The target was a DUF4318 domain-containing protein from Bacillota.

Target sequence: MFKKSFIIELDDSLKYPNAETICNLVEKYAVKNNEILKWESKEEIIKFYLSNVLYEVKIHMIRGGYEILCKEV

Starting antibody Fv, with its heavy (H:) and light (L:) chains each numbered sequentially: VH: QVQLVQSGAEVKKPGASVKVSCKASGYNFLESQMQWVRQAPGQGLEWMGEIIVGFLQTEYTENFKDRVTMTRDTSTSTVYMELSSLRSEDTAVYYCARWERVGKGSNRMLVWGQGTLVTVSS VL: DIQMTQSPSSLSASVGDRVTITCGASENIDGYLNWYQQKPGKAPKLLIYGADKLEDGVPSRFSGSGSGTDFTLTISSLQPEDFATYYCQNSVYPPWTFGQGTKVEIK

All structures and outcomes below were predicted rather than measured, and real binding may differ.

The first substitution, H:L56A, shortened a CDR-H2 leucine that rested against target Ile45. It was predicted to weaken binding, and the starting design remained the template. The variant could not be placed reliably on the target, possibly because the leucine had helped to seat the loop.

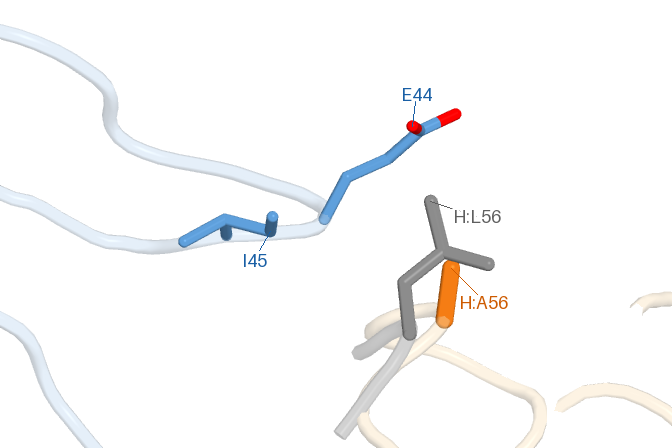
H:L56A beside target Glu44 and Ile45, with the old side chain in gray, the new one in orange and target residues in blue. Dashes in these pictures mark polar contacts in a single prediction; the text follows the consensus of the predictions, so the two can differ.

In CDR-H1, H:E31N replaced a glutamate that only grazed target Tyr16. The computed consequence for complex formation was negligible, and the template was retained. H:Asn31 packed against Tyr16, but H:Leu56 lost its contact with target Ile45, so the two changes may have offset each other.

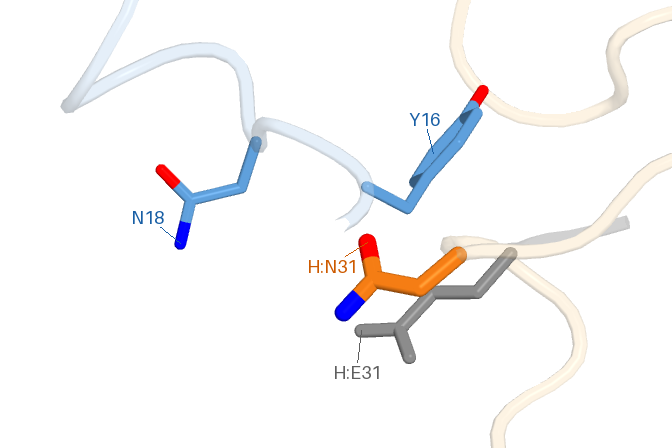
H:E31N with target Tyr16 and Asn18.

L:I29E and L:D30N were introduced together in CDR-L1, where the isoleucine lay at the edge of target Arg63 and the aspartate formed a salt bridge with it. Carrying both, the binder had a weaker modelled interaction than the template, and the pair was discarded. No dependable binding geometry emerged. Loss of the salt bridge was a plausible cause, as was a charge at a position that usually faces into the loop.

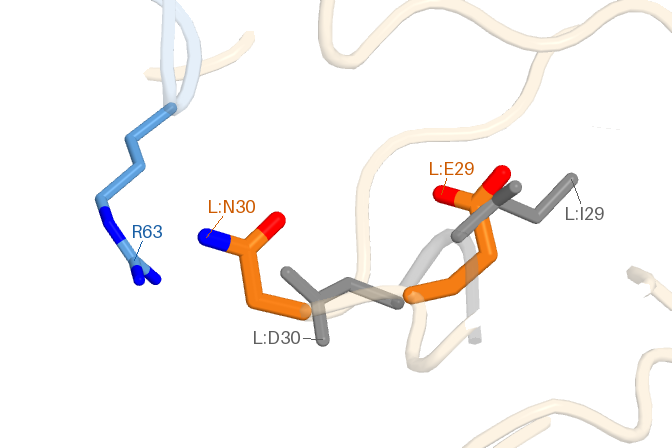
L:I29E and L:D30N with target Arg63.

H:G54F placed an aromatic ring on a CDR-H2 glycine that had made marginal contact with target Glu44. Its predicted effect was to reduce binding, so glycine stayed. The arrangement of the complex was uncertain, although a bulky nonpolar group may have been poorly suited to this partly polar site.

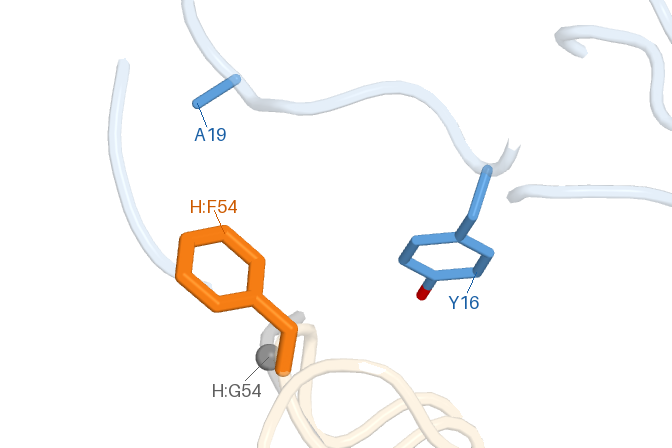
H:G54F near target Tyr16 and Ala19.

The next variant combined H:F55Y with L:Y32W. H:Phe55 had nestled among target Tyr16, Asn18, Ala19, Ile22, Glu44, Ile46 and Ile59, while L:Tyr32 had lain against target Arg63 and Gly64 and hydrogen-bonded to the Arg63 backbone. Predicted affinity was roughly maintained, and neither substitution was adopted. H:Tyr55 packed against target Ile22, Glu44, Ile45, Ile46, Val57 and Ile59, with hydrogen bonds to the Ile46 and Val57 backbones, whereas L:Trp32 scarcely reached Arg63. Elsewhere, L:Pro94 met target Met61 and H:Leu56 left Ile45. Gains and losses may have cancelled.

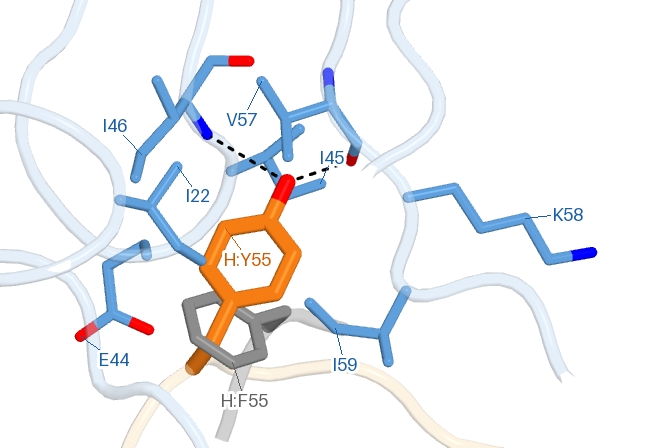
H:F55Y among target Ile22, Glu44, Ile45, Ile46, Val57 and Ile59.

L:N28G removed a CDR-L1 side chain that only brushed target Arg63. The variant brought no appreciable gain or loss in computed binding and was set aside. The glycine made no persistent contact, consistent with a peripheral position.

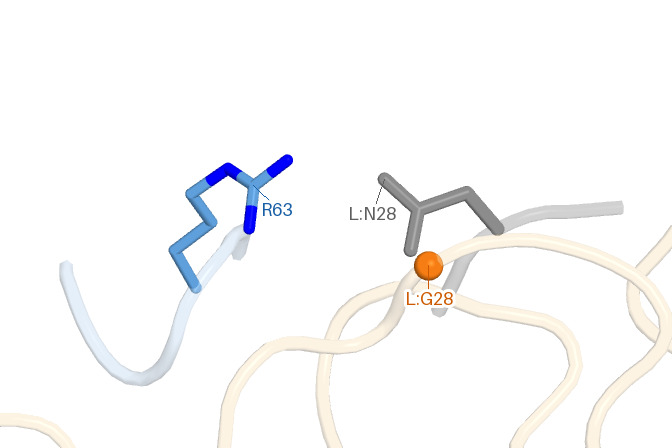
L:N28G with target Arg63.

In CDR-H3, H:K104E reversed the charge of a lysine that packed against target Leu14. This substitution was expected to make binding far tighter, and the variant became the template. The glutamate hardly touched Leu14, and H:Ile52 lost its packing with target Tyr16, so the contacts did not explain the gain. One possibility was a better electrostatic match to the region around target Arg63.

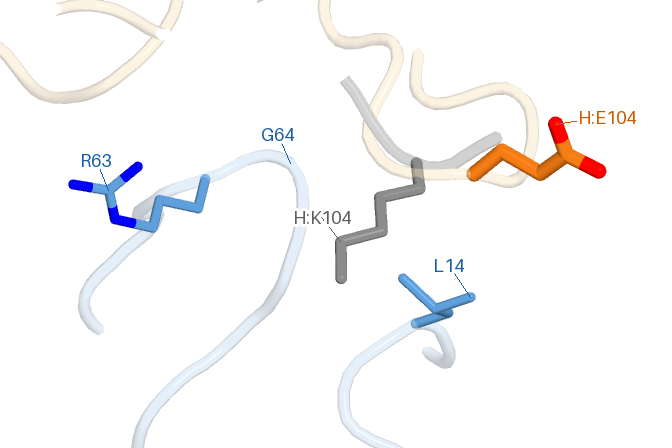
H:K104E with target Leu14, Arg63 and Gly64.

H:E31L and H:F55A were then made together. In the new template, H:Glu31 leaned on target Tyr16, and H:Phe55 still filled the pocket that included target Ala19, Ile22, Ile46 and Ile59. The result was a large predicted loss in binding, and both were rejected. The complex had no well-defined pose. Emptying a largely hydrophobic pocket seemed the likelier cause, though the substitutions were not tested separately.

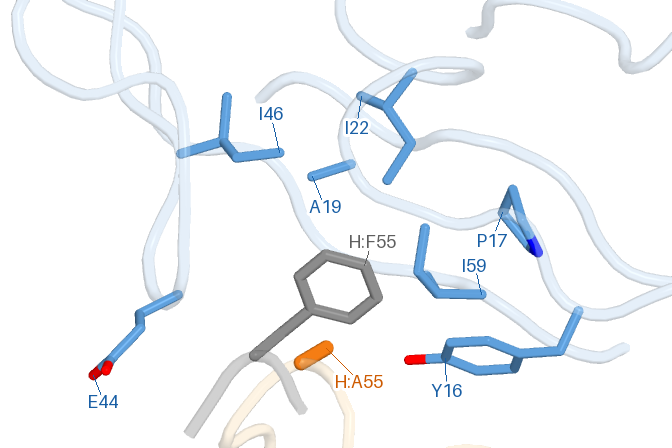
H:F55A with target Tyr16, Ala19, Ile22, Glu44, Ile46 and Ile59.

H:R101L replaced a CDR-H3 arginine that lay against target Leu14 and Tyr66 and hydrogen-bonded to the backbone of target Gly64. With leucine, the modelled interaction was stronger than that of the template, and the substitution was carried forward alongside H:K104E. H:Leu101 packed against all three residues, although the hydrogen bond disappeared, as did a contact between H:Asn107 and Gly64. This mostly nonpolar patch probably suited a compact hydrocarbon better than a charged group that is costly to desolvate.

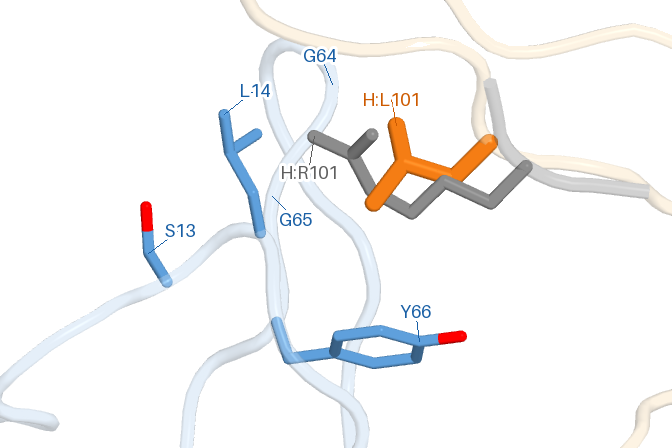
H:R101L with target Leu14, Gly64 and Tyr66.

H:Q57L altered a CDR-H2 glutamine that packed along target Lys58 and Ile59 and hydrogen-bonded to the Ile59 backbone. It greatly reduced predicted binding and was not kept. No reliable pose was obtained, but leucine cannot hydrogen-bond through its side chain, which suggested that the amide had anchored the loop to this target strand.

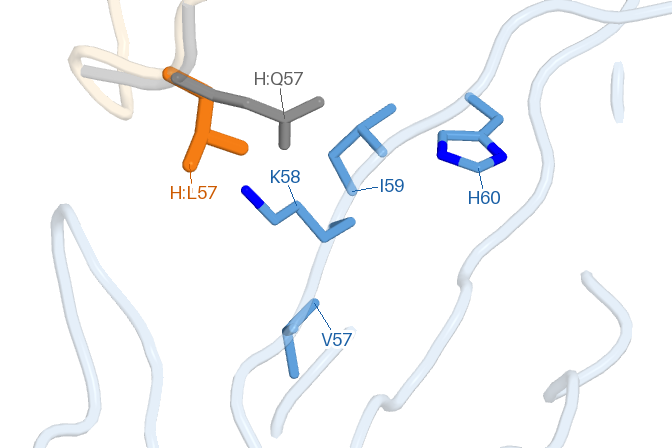
H:Q57L, superimposed on the template's pose, with target Val57, Lys58, Ile59 and His60.

H:G54F was next paired with H:G105P. In the template, H:Gly54 skimmed target Tyr16 and Glu44, and H:Gly105 lightly touched target Gly64. Computed affinity decreased sharply, leaving the template unchanged. H:Phe54 packed against Glu44, while H:Pro105 made only glancing contacts with target Leu14, Arg63 and Gly64. The phenylalanine had already been unfavorable in an earlier background, and proline may have added strain in CDR-H3.

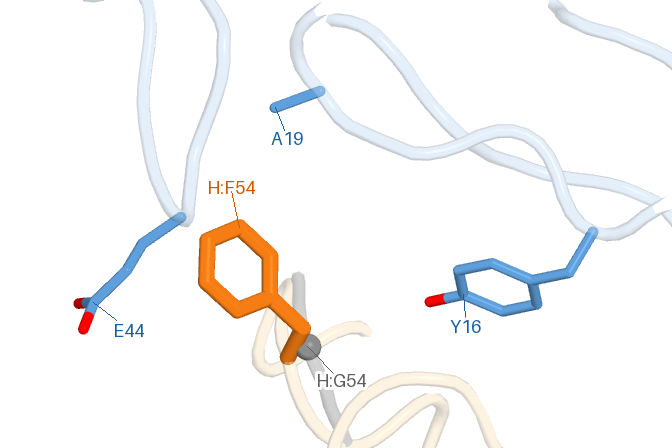
H:G54F with target Tyr16, Ala19 and Glu44.

H:I52F and H:N107R enlarged residues that contacted target Ile59 and Met61, respectively. The variant was predicted to bind worse and was dropped. H:Phe52 reached target Tyr16, Ile59 and Met61, and H:Arg107 hydrogen-bonded to the backbones of target Ile62 and Gly65. H:Glu31, H:Leu56 and L:Asn28 also gained contacts. However, L:Tyr32 and L:Val92 lost their hydrogen bonds to the target Arg63 backbone, and H:Leu101 parted from target Gly64. The added bulk may have disturbed the fit around this target loop more than the new contacts could repay.

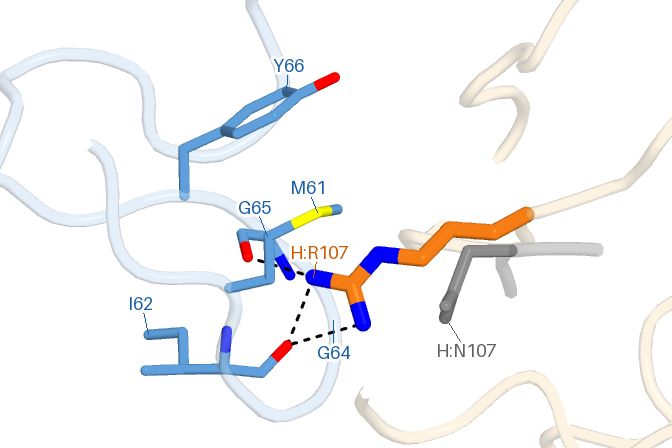
H:N107R with target Met61, Ile62, Gly64, Gly65 and Tyr66.

L:Y32F removed the hydroxyl from the tyrosine that bonded to the target Arg63 backbone and covered Arg63 and Gly64. It was expected to leave binding essentially unchanged, and tyrosine was retained. The phenylalanine preserved both packing contacts, implying that this hydrogen bond contributed little on its own.

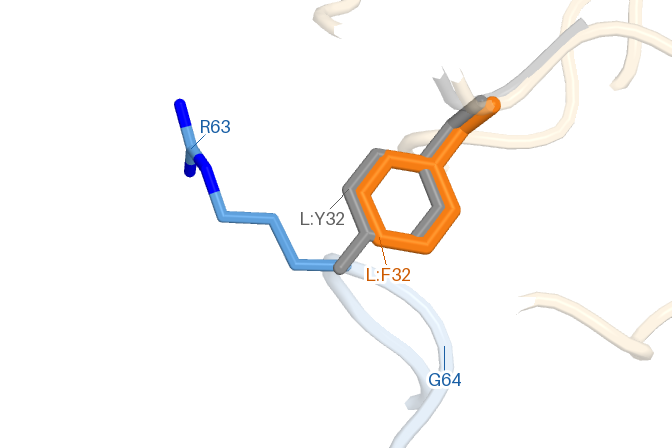
L:Y32F with target Arg63 and Gly64.

H:N107A trimmed the CDR-H3 asparagine resting on target Met61. It made little difference to modelled complex formation and was not adopted. Alanine kept only a faint contact with Met61, and L:Tyr32 no longer packed against target Gly64, so both contacts appeared dispensable.

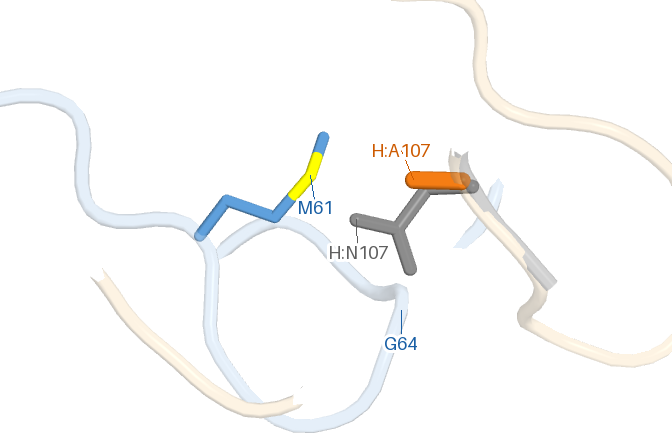
H:N107A with target Met61 and Gly64.

H:I52L and H:G54E were combined in CDR-H2, where the isoleucine packed against target Ile59 and the glycine just reached target Tyr16 and Glu44. Carrying the pair, the binder formed a stronger predicted interaction, and this variant became the template. H:Leu52 preserved the Ile59 contact, while H:Glu54 packed against target Asn18 and hydrogen-bonded to Tyr16 and the backbone of target Ala19. A carboxylate suits the exposed backbone amides at the start of a helix, where Ala19 lay, which could explain the contrast with phenylalanine. Neither substitution could be credited alone, however.

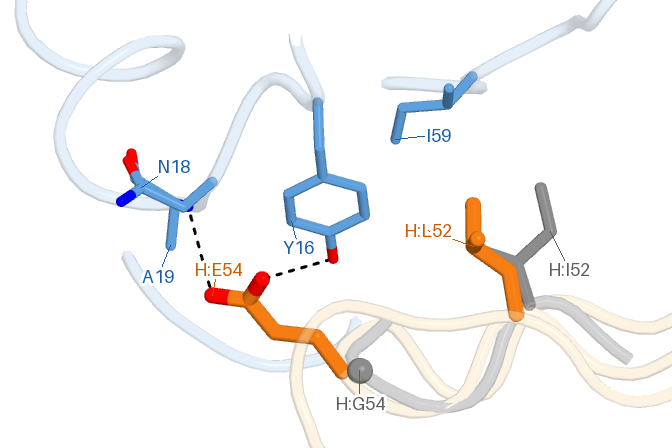
H:I52L and H:G54E with target Tyr16, Asn18, Ala19 and Ile59.

H:F55H put a smaller, more polar ring in place of the phenylalanine seated among target Tyr16, Ala19, Ile22, Ile46, Ile59 and their neighbors. It did essentially nothing to computed binding, and phenylalanine stayed. Histidine kept the Ala19 and Ile59 contacts and hydrogen-bonded to Tyr16 and the backbones of target Pro17 and Glu44, perhaps compensating for reduced hydrophobic packing.

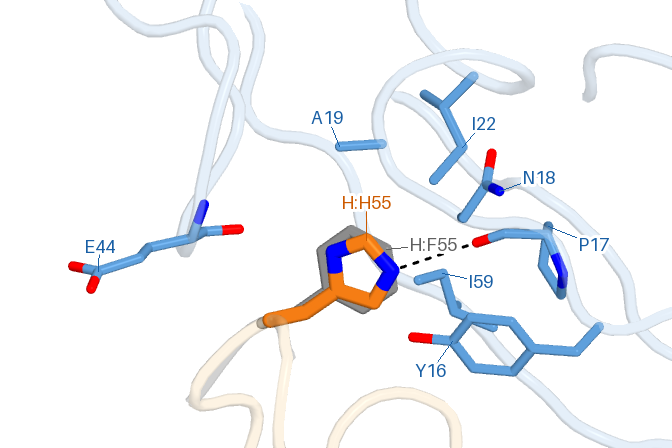
H:F55H with target Tyr16, Pro17, Ala19, Glu44 and Ile59.

The best design overall carried H:I52L, H:G54E, H:R101L and H:K104E, with an unchanged light chain. It was predicted to bind far better than the starting design, and its interface was modelled with confidence.

Final sequence: VH: QVQLVQSGAEVKKPGASVKVSCKASGYNFLESQMQWVRQAPGQGLEWMGEILVEFLQTEYTENFKDRVTMTRDTSTSTVYMELSSLRSEDTAVYYCARWELVGEGSNRMLVWGQGTLVTVSS VL: DIQMTQSPSSLSASVGDRVTITCGASENIDGYLNWYQQKPGKAPKLLIYGADKLEDGVPSRFSGSGSGTDFTLTISSLQPEDFATYYCQNSVYPPWTFGQGTKVEIK

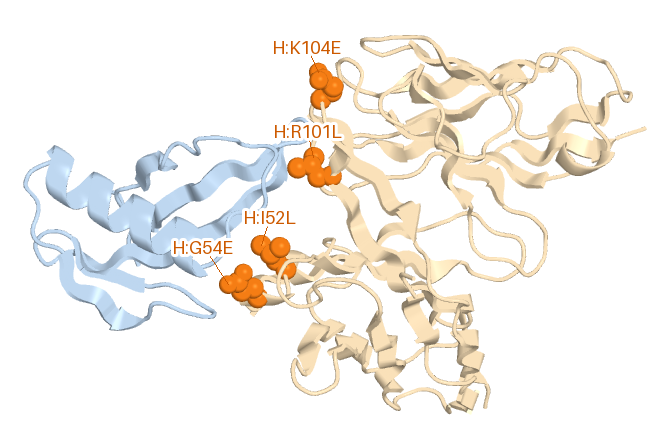
The final complex, with the target in pale blue, the binder in pale orange and side chains that differ from the start as orange spheres.

Taken together, the predictions favored a binder that held two regions of the target. In the first, CDR-H2 supplied a ring at H:55 for the pocket around target Ala19, Ile22 and Ile59, and a glutamine at H:57 for the Ile59 backbone. Leucine was preferred to alanine at H:56, and leucine at H:52 was favored jointly with glutamate at H:54. Framework H:Arg72 formed a salt bridge with target Glu44, though it was never varied. In the second region, around target Leu14 and the Arg63 loop, the predictions favored leucine over arginine at H:101 and, most strongly, glutamate over lysine at H:104. L:Asp30, L:Tyr32 and the L:Val92 backbone held Arg63, while H:Trp99 and L:Trp96 packed against target Met61.

The predictions argued against phenylalanine at H:54 and leucine at H:57. On the less direct evidence of paired substitutions, they also disfavored removing the H:55 ring, placing proline at H:105, charging L:29 while neutralizing L:30, and enlarging H:52 and H:107 together, even though that bulk created new contacts.